# Fitting a minibinder to a Lactococcus muramidase

A protein surface that mixes greasy side chains with charges and exposed backbone poses an awkward problem: a binder has to cover the first without stranding the others. This site on a Lactococcus muramidase was such a surface, and the binder was a 64-residue design with two helices. Every structure and binding outcome here came from computation, not measurement.

Target sequence: MTKAILISGTENTGKTTAINNLYDYYTSKKGRKAKVLYKFPKHPNPKHPDISAILEYEVNSEKKLVVLISIGDSKDDIINQNNNIVDELKKRSKVTKDVDYWIFTSRTTRANYSTAISIATALDHDYTEYPTLDAYYKKLSSPFIKYSLSKINLINSLFIDNIISSEML

Starting binder: MSKLPPATPEDKRHVREGTEHDLRKLDRIEERRRAAGKPSKADLRREIAAEFAELERDFDEASA

Predicted starting complex, target first:
Amino acid sequence: MTKAILISGTENTGKTTAINNLYDYYTSKKGRKAKVLYKFPKHPNPKHPDISAILEYEVNSEKKLVVLISIGDSKDDIINQNNNIVDELKKRSKVTKDVDYWIFTSRTTRANYSTAISIATALDHDYTEYPTLDAYYKKLSSPFIKYSLSKINLINSLFIDNIISSEML
Amino acid sequence: MSKLPPATPEDKRHVREGTEHDLRKLDRIEERRRAAGKPSKADLRREIAAEFAELERDFDEASA
């Protein structure tokens, strides 16, 4: 049964960082030692760190399948990225029901959020939503932005640990 | 971090309001855990709150 997890937040609030931290968790030796079945982009791009991935790992001789999607700025991006993953699953003789965890992001703007909720609900009627923790930005004075980012990065790391433990990922 | 310039009242308000908003997010997550019969993560909430409190103190001290 697919469990859908939606990570929601405004621009620059750590959604992509959360997905990348989950990817690192799953693929690490201390995490799940997951095999990467698919990752886009194949090469890291610091300017555009968004990824989508299909990961496979074993626990108690049972294979588990995980989908990670950090997503762009529009409802069309959300639809396209989720559909691209469905297509990549089909290339590997898998369907969405074979996925144990489907973890993806959206902005909280109306069209994006509504679309993400529809996708999450179709995957799992009991989907779980985690809003990002961002010490929320309204525009801080410029001298404080850099300083605040180091604290926000630490807080987002604690947030990811919270998701992992709460969902037993 | 280098010396911080004086923080404006608006900067301090934004940090405080953002902290309160994020802590409410954690409280809603904890409520969902409790409703689902899952173990509490109150220790994690305290750790995150401590980091937010340090951020607020840094802004208060910047305006000394």
């Amino acid at each position: 049964m697919t469990k859908a997890i939606l990570i929601s937040g405004t621009e620059n609030t750590g959604k992509t960082t959360a997905i990348n931290n989950l990817y690192d968790y799953y693929t690490s030796k201390k995490g799940r030692k997951a095999k990467v079945l698919y990752k886009f982009p194949k090469h890291p791009n610091p300017k555009h760190p968004d990824i989508s991935a299909i990961l496979e790992y074993e626990v108690n001789s049972e294979k588990k399948l995980v989908v990670l999607i950090s997503i762009g700025d529009s409802k069309d991006d959300i639809i396209n990225q989720n559909n691209n993953i469905v297509d990549e699953l089909k290339k590997r003789s898998k369907v969405t029901k074979d996925v144990d965890y489907w973890i993806f992001t959206s902005r909280t703007t109306r069209a994006n959020y509504s679309t993400a909720i529809s996708i999450a609900t179709a995957l799992d009627h009991d989907y779980t939503e985690y809003p990002t923790l961002d010490a929320y930005y309204k525009k801080l004075s410029s001298p404080f932005i850099k300083y605040s980012l180091s604290k926000i990065n630490l807080i987002n790391s604690l947030f990811i640990d919270n998701i992992i433990s709460s969902e037993m990922l | 971090m280098s010396k911080l310039p004086p923080a404006t009242p608006e900067d301090k308000r934004h940090v405080r309001e953002g902290t309160e908003h994020d802590l409410r997010k954690l409280d809603r997550i904890e409520e969902r855990r409790r409703a689902a019969g899952k173990p509490s993560k109150a220790d994690l909430r305290r750790e995150i709150a401590a980091e937010f409190a340090e951020l607020e103190r840094d802004f208060d001290e910047a305006s000394a």

A script chose the changes, and each trial was built on, and compared with, the best design so far.

## The target's loop around D134

Trial 1 was L4Q+D22E+D58I. The binder's L4 lay against the target's F144 and Y147, D58 hydrogen-bonded to that tyrosine, and D22, in the first helix, bonded to the backbone of target D134 and A135. Predicted binding was weaker than for the starting design. The variant could not be placed reliably, so no single change could be blamed, though a longer glutamate may have overshot the backbone.

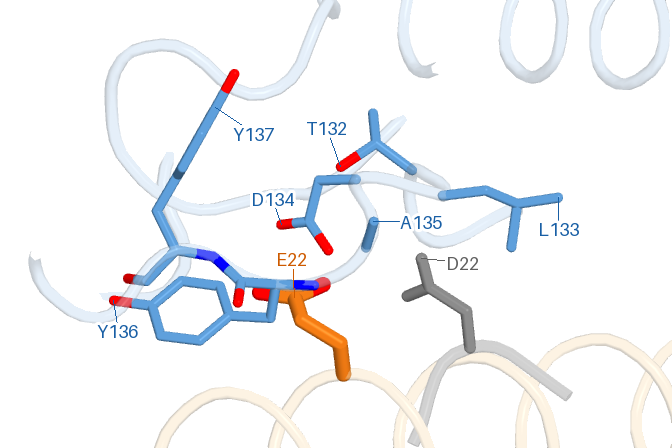
D22E, overlaid on the earlier pose, near target L133, D134 and A135, with the old side chain gray, the new one orange and target residues blue. These views use one predicted model apiece and draw its polar contacts as dashes; some don't hold up in repeat predictions, and the text doesn't count them.

Trial 2 was H21R+K25Q+K41I. The binder's H21 had no steady partner, K25 touched target P131, bonded to T132's backbone and paired with D134, and K41, between the helices, grazed target N162 and S166. The variant appeared in the prediction to bind more strongly, and all three changes were kept. R21 took over the salt bridge to D134 and leaned on target Y136, Q25 retained only P131, and I41 reached target I163. Arginine's ability to serve both an acid and a ring plausibly helped, as may the new hydrophobic contact.

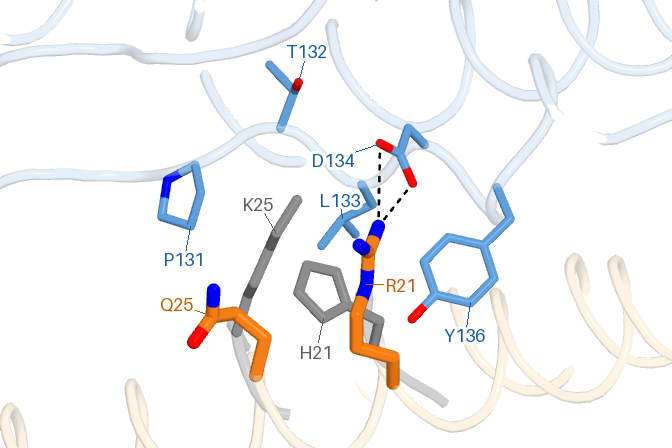
K25Q and H21R beside target P131, T132, D134 and Y136.

Trial 3, E17I+R21V+I41F, replaced that arginine and isoleucine, along with E17, which rested on target Y136. The resulting binder was predicted to grip far less firmly and was dropped. No dependable pose emerged. Valine cannot form a salt bridge, one possible cause among several.

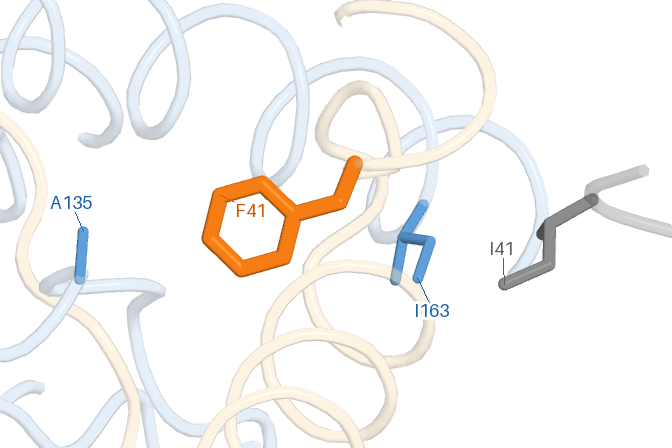
I41F, overlaid on the earlier pose, with target A135 and I163.

## The patch from Y136 to F144

Trial 4 was T8S+F59I. The binder's T8 had no regular contact, while F59, late in the second helix, touched target L140 and F144. With these changes the modelled interaction strengthened, and both were carried forward. S8 stayed unengaged and I59 touched only F144, so the contacts did not explain the gain.

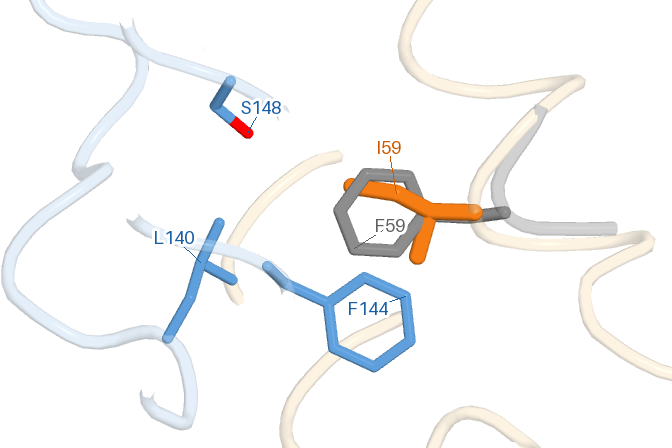
F59I beside target L140, F144 and S148.

Trial 5 was H14I+E20R+E30D, all in the first helix. H14 touched target K139, and the other two had no lasting partners. Predicted binding was stronger, and this became the best design so far. I14 nestled among target Y136, K139 and L140, and the binder's D11 also reached L140, while R20 and D30 made no steady contact. Better hydrophobic coverage was the likeliest reason, although H14I was never tested alone.

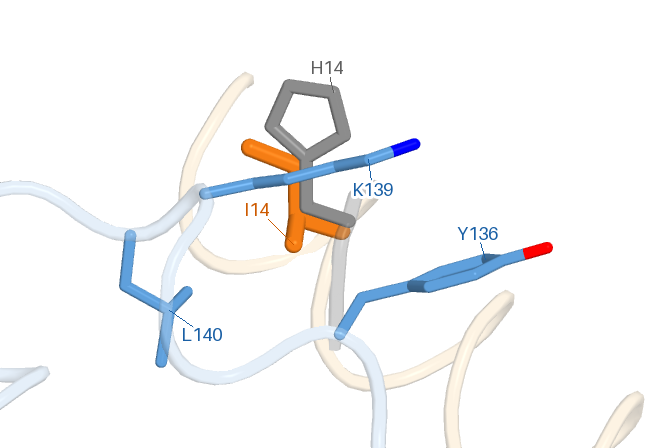
H14I among target Y136, K139 and L140.

## Along the first helix

Trial 6 was A7W+Q25Y. A7, in the binder's opening loop, sat against target F144, and Q25 against P131. The variant was predicted to bind much less strongly and was set aside. W7 spread across target L140, F144 and Y147, and Y25 added L133 and a bond to P131's backbone. However, the binder's E17 and I41 lost their partners, and D22 lost its bond to target A135. The large rings may have pushed the binder out of position.

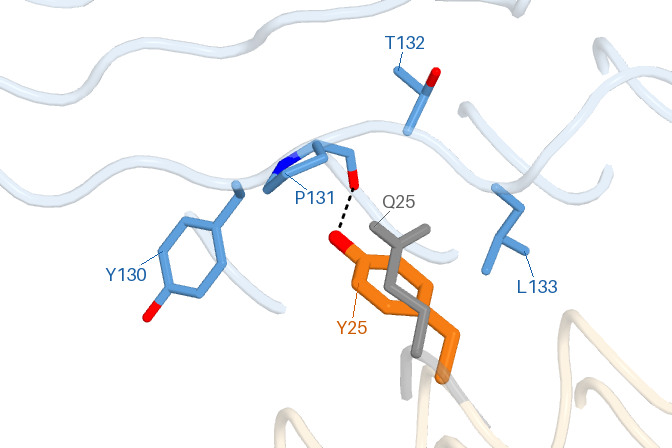
Q25Y beside target Y130, P131 and L133.

Trial 7 was G18I+D22V. The binder's G18 only brushed target A135 and Y136, while D22 touched L133 and bonded to the neighboring backbone. This gave a far looser predicted grip and was not kept. I18 reached target Y137 and V22 still touched L133, but the backbone hydrogen bonds vanished. Those bonds may have outweighed the cost of placing D22 near the target's negative D134, and isoleucine may have crowded the space glycine left.

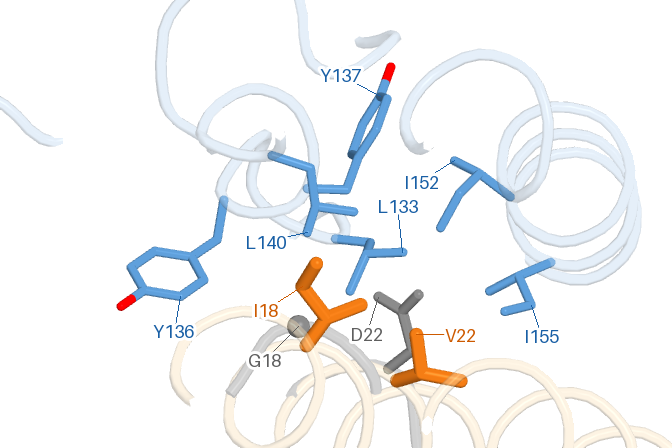
D22V and G18I near target L133, Y136 and Y137, with the old binder overlaid on the new pose.

## Hydrophobic contacts and their polar neighbors

Trial 8 was I14L+L44I+F52L. I14 occupied its patch by target Y136. In the second helix, L44 met target L158, F159 and N162, and F52 met L133, A135 and I155. The modelled interaction weakened sharply, and the changes were discarded. There was no trustworthy pose to inspect, but since all three positions stayed hydrophobic, shape probably mattered.

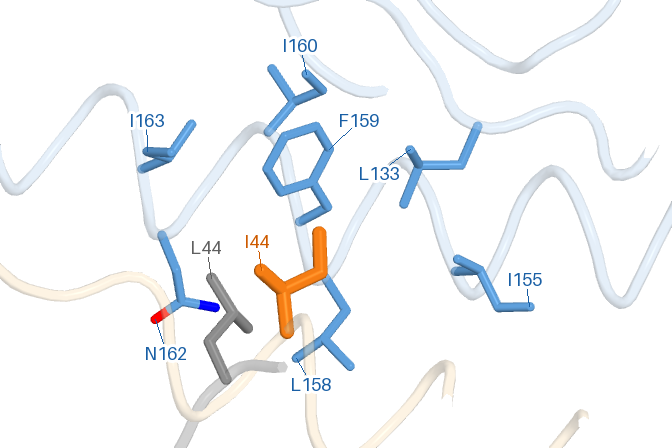
L44I, overlaid on the earlier pose, near target L158, F159 and N162.

Trial 9 was M1F+E17I+R21Q. The binder's M1 had no steady partner, E17 and R21 both touched target Y136, and R21 paired with D134. Predicted binding fell far below that of the best design so far, which stayed in place. F1 found no partner, and I17 and Q21 both kept Y136. The missing salt bridge was the obvious suspect, though E17I had also been part of trial 3.

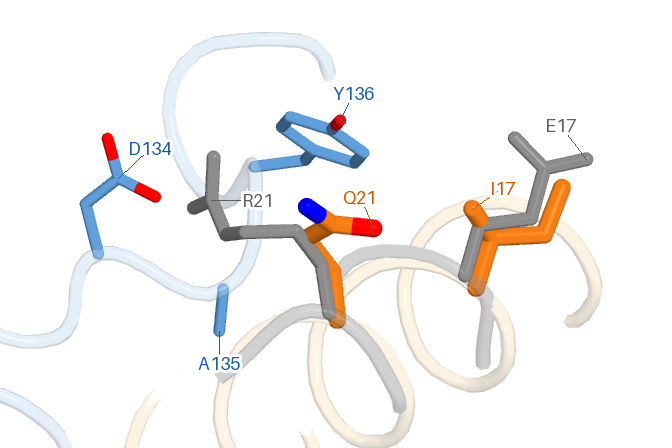
R21Q and E17I beside target D134, A135 and Y136.

Trial 10 was E51I+F52M. The binder's E51 touched target I155 and formed a salt bridge with K151, while F52 spanned L133, A135 and I155. The variant seemed, by prediction, to bind much less strongly and was dropped. I51 added target L154 but gave up the charge pair, M52 held only I155, and several first-helix contacts slipped. The phenyl ring may have been needed to link the target's loop and helix.

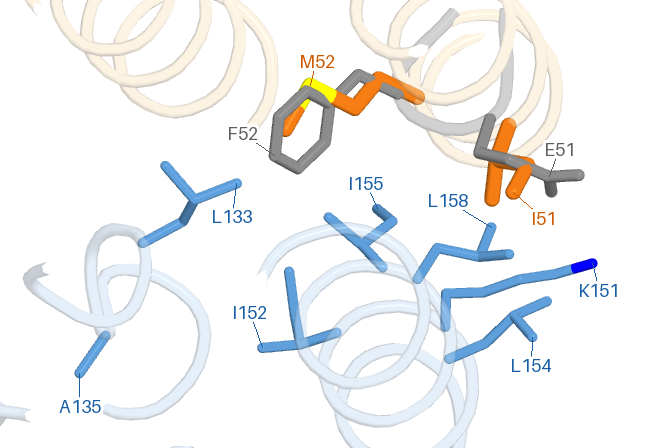
E51I and F52M among target L133, A135, K151, L154 and I155.

Trial 11 was K38G+I48S. K38, in the binder's connecting loop, paired with target E167 while sitting near the like-charged K3. I48 pressed against target L133, I155 and F159. The result was a far weaker predicted grip, and neither change was kept. The pose was uncertain, but a small, polar serine would probably have left that greasy patch poorly filled.

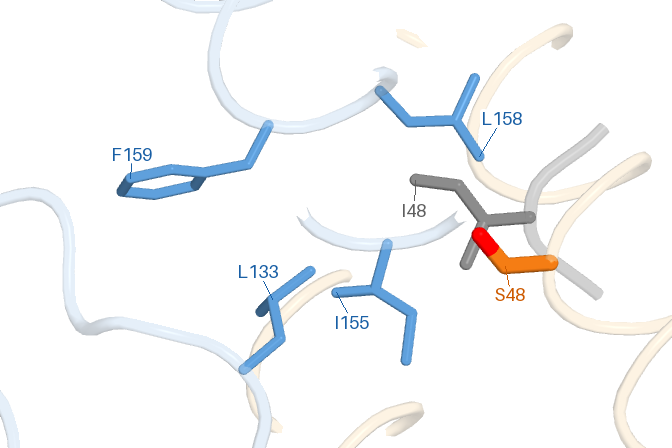
I48S beside target L133, I155, L158 and F159.

Trial 12 was P6L+I14L+T19N. The binder's P6 and T19 just skimmed target F144 and A135, respectively, while I14 touched Y136, K139 and L140. The computed interaction weakened greatly, and the variant was discarded. L6 still only skimmed, N19 had no steady partner, and L14 kept just K139. Consistent with trial 8, isoleucine's branch near the backbone may have fitted this patch better than leucine's more distant fork.

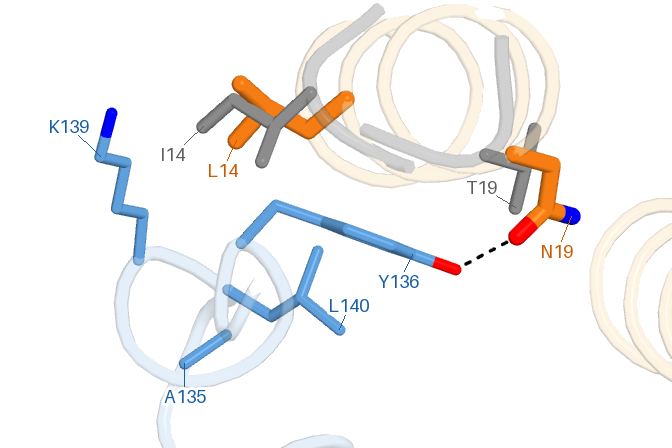
I14L and T19N near target A135, Y136, K139 and L140.

## Around the target's aromatic helix and the rim

Trial 13 was P5G+E47L+L55K. The binder's P5 rested on target P143 and F144, E47 on L158, and L55 on Y147, S148 and K151. Predicted binding was far weaker, so the best design so far stood. G5 hardly reached F144, L47 lost contact, and K55 hydrogen-bonded to S148 but left Y147. The new bond apparently could not repay the lost packing, and lysine brought positive charge close to K151.

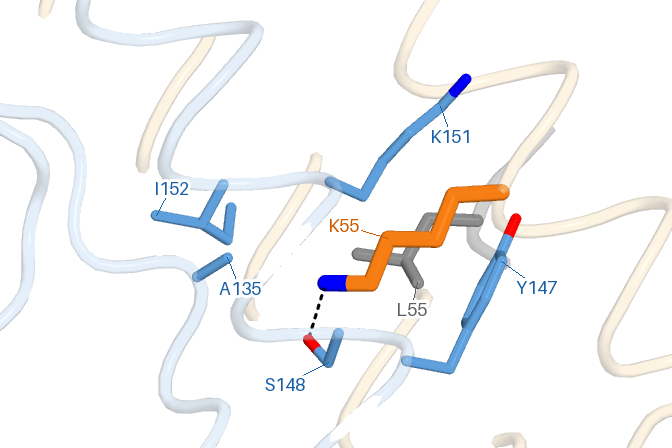
L55K beside target Y147, S148 and K151.

Trial 14 was D11E+R21F. The binder's D11 bonded to the side chain and backbone of target S141 and touched L140 and F144, while R21 engaged D134 and Y136. The variant was predicted to bind far less strongly and was not kept. E11 bonded to target S142 instead and added I145, and F21 kept Y136 without the salt bridge. The longer acid may have shifted the helix, and a ring could do only part of arginine's job.

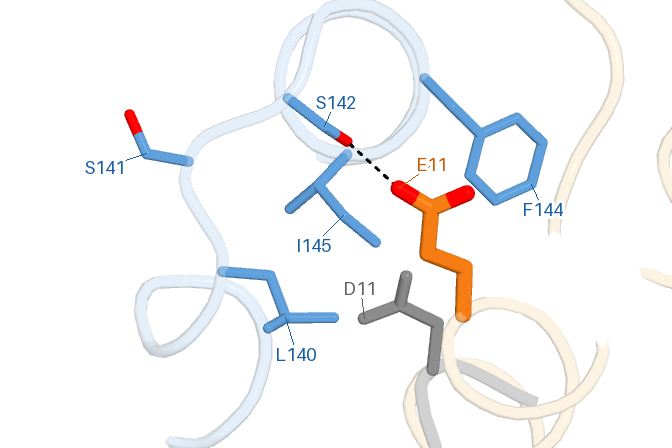
D11E among target L140, S141, S142, F144 and I145.

Trial 15 was L26I+L44K+L55V. The binder's L26 touched target L133 and F159, L44 sat by L158 and F159, and L55 lay along Y147, S148 and K151. The predicted grip was much looser, and the variant was dropped. No reliable pose was found. Burying lysine could have been costly, and isoleucine and valine also favor helices less than leucine does.

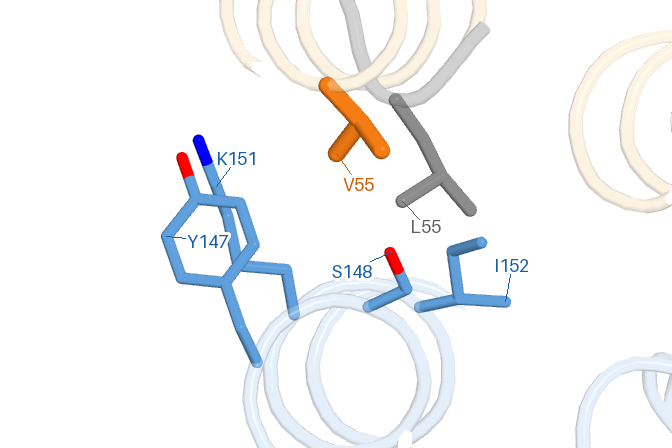
L55V beside target Y147, S148, K151 and I152.

Trial 16 was R21A+K38M, replacing the binder's partners for target D134 and E167. The modelled interaction weakened steeply, and the changes were discarded. A21 scarcely reached target Y136, and M38 touched E167 without a charge to offer. Losing the salt bridges was the likely cause, though their shares could not be separated.

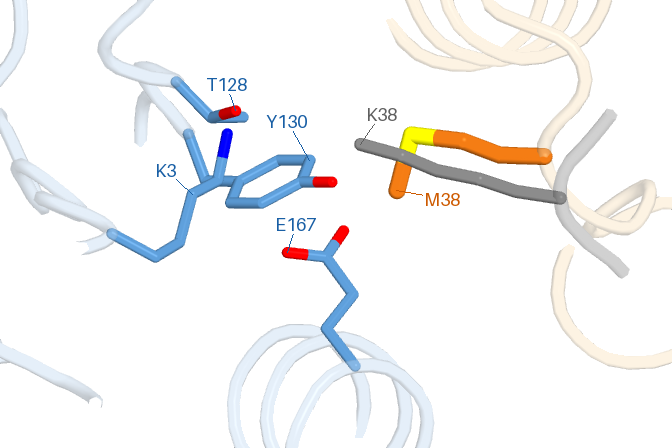
K38M near target K3, Y130 and E167.

## What this target wants

The best design overall came from trial 5. It carried T8S+H14I+E20R+H21R+K25Q+E30D+K41I+F59I and was predicted to bind far more strongly than the start, in a confidently modelled pose.

Final binder: MSKLPPASPEDKRIVREGTRRDLRQLDRIDERRRAAGKPSIADLRREIAAEFAELERDIDEASA

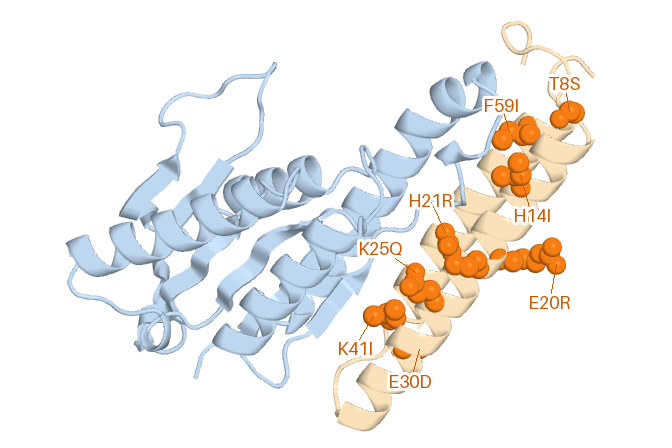
The whole final complex, with the target pale blue, the binder pale orange and side chains that differ from the start as orange spheres.

Because changes came in groups, each preference is an inference. The predictions favored a closely fitted hydrophobic surface: binder L26, L44, I48 and F52 over target L133, I155 and F159, with I41 on target I163 and I14 between target Y136 and L140. Binder L4, P5, A7, L55 and I59 covered the target's F144 and Y147.

Around that surface, they favored precise polar partners. These were short aspartates at binder positions 11 and 22, for target S141 and the D134–A135 backbone, and arginine at 21 for target D134 and Y136. Binder R33 and K38 paired with target E167, and E51 and E54 with target K151.

The predictions argued against large rings at binder positions 7 and 25, lysine or serine in the hydrophobic positions, and trading R21 or E51 for an uncharged side chain. Even modest swaps such as I14L and D11E appeared only in variants predicted to bind much more weakly, so side-chain length and branching seemed to matter alongside chemistry.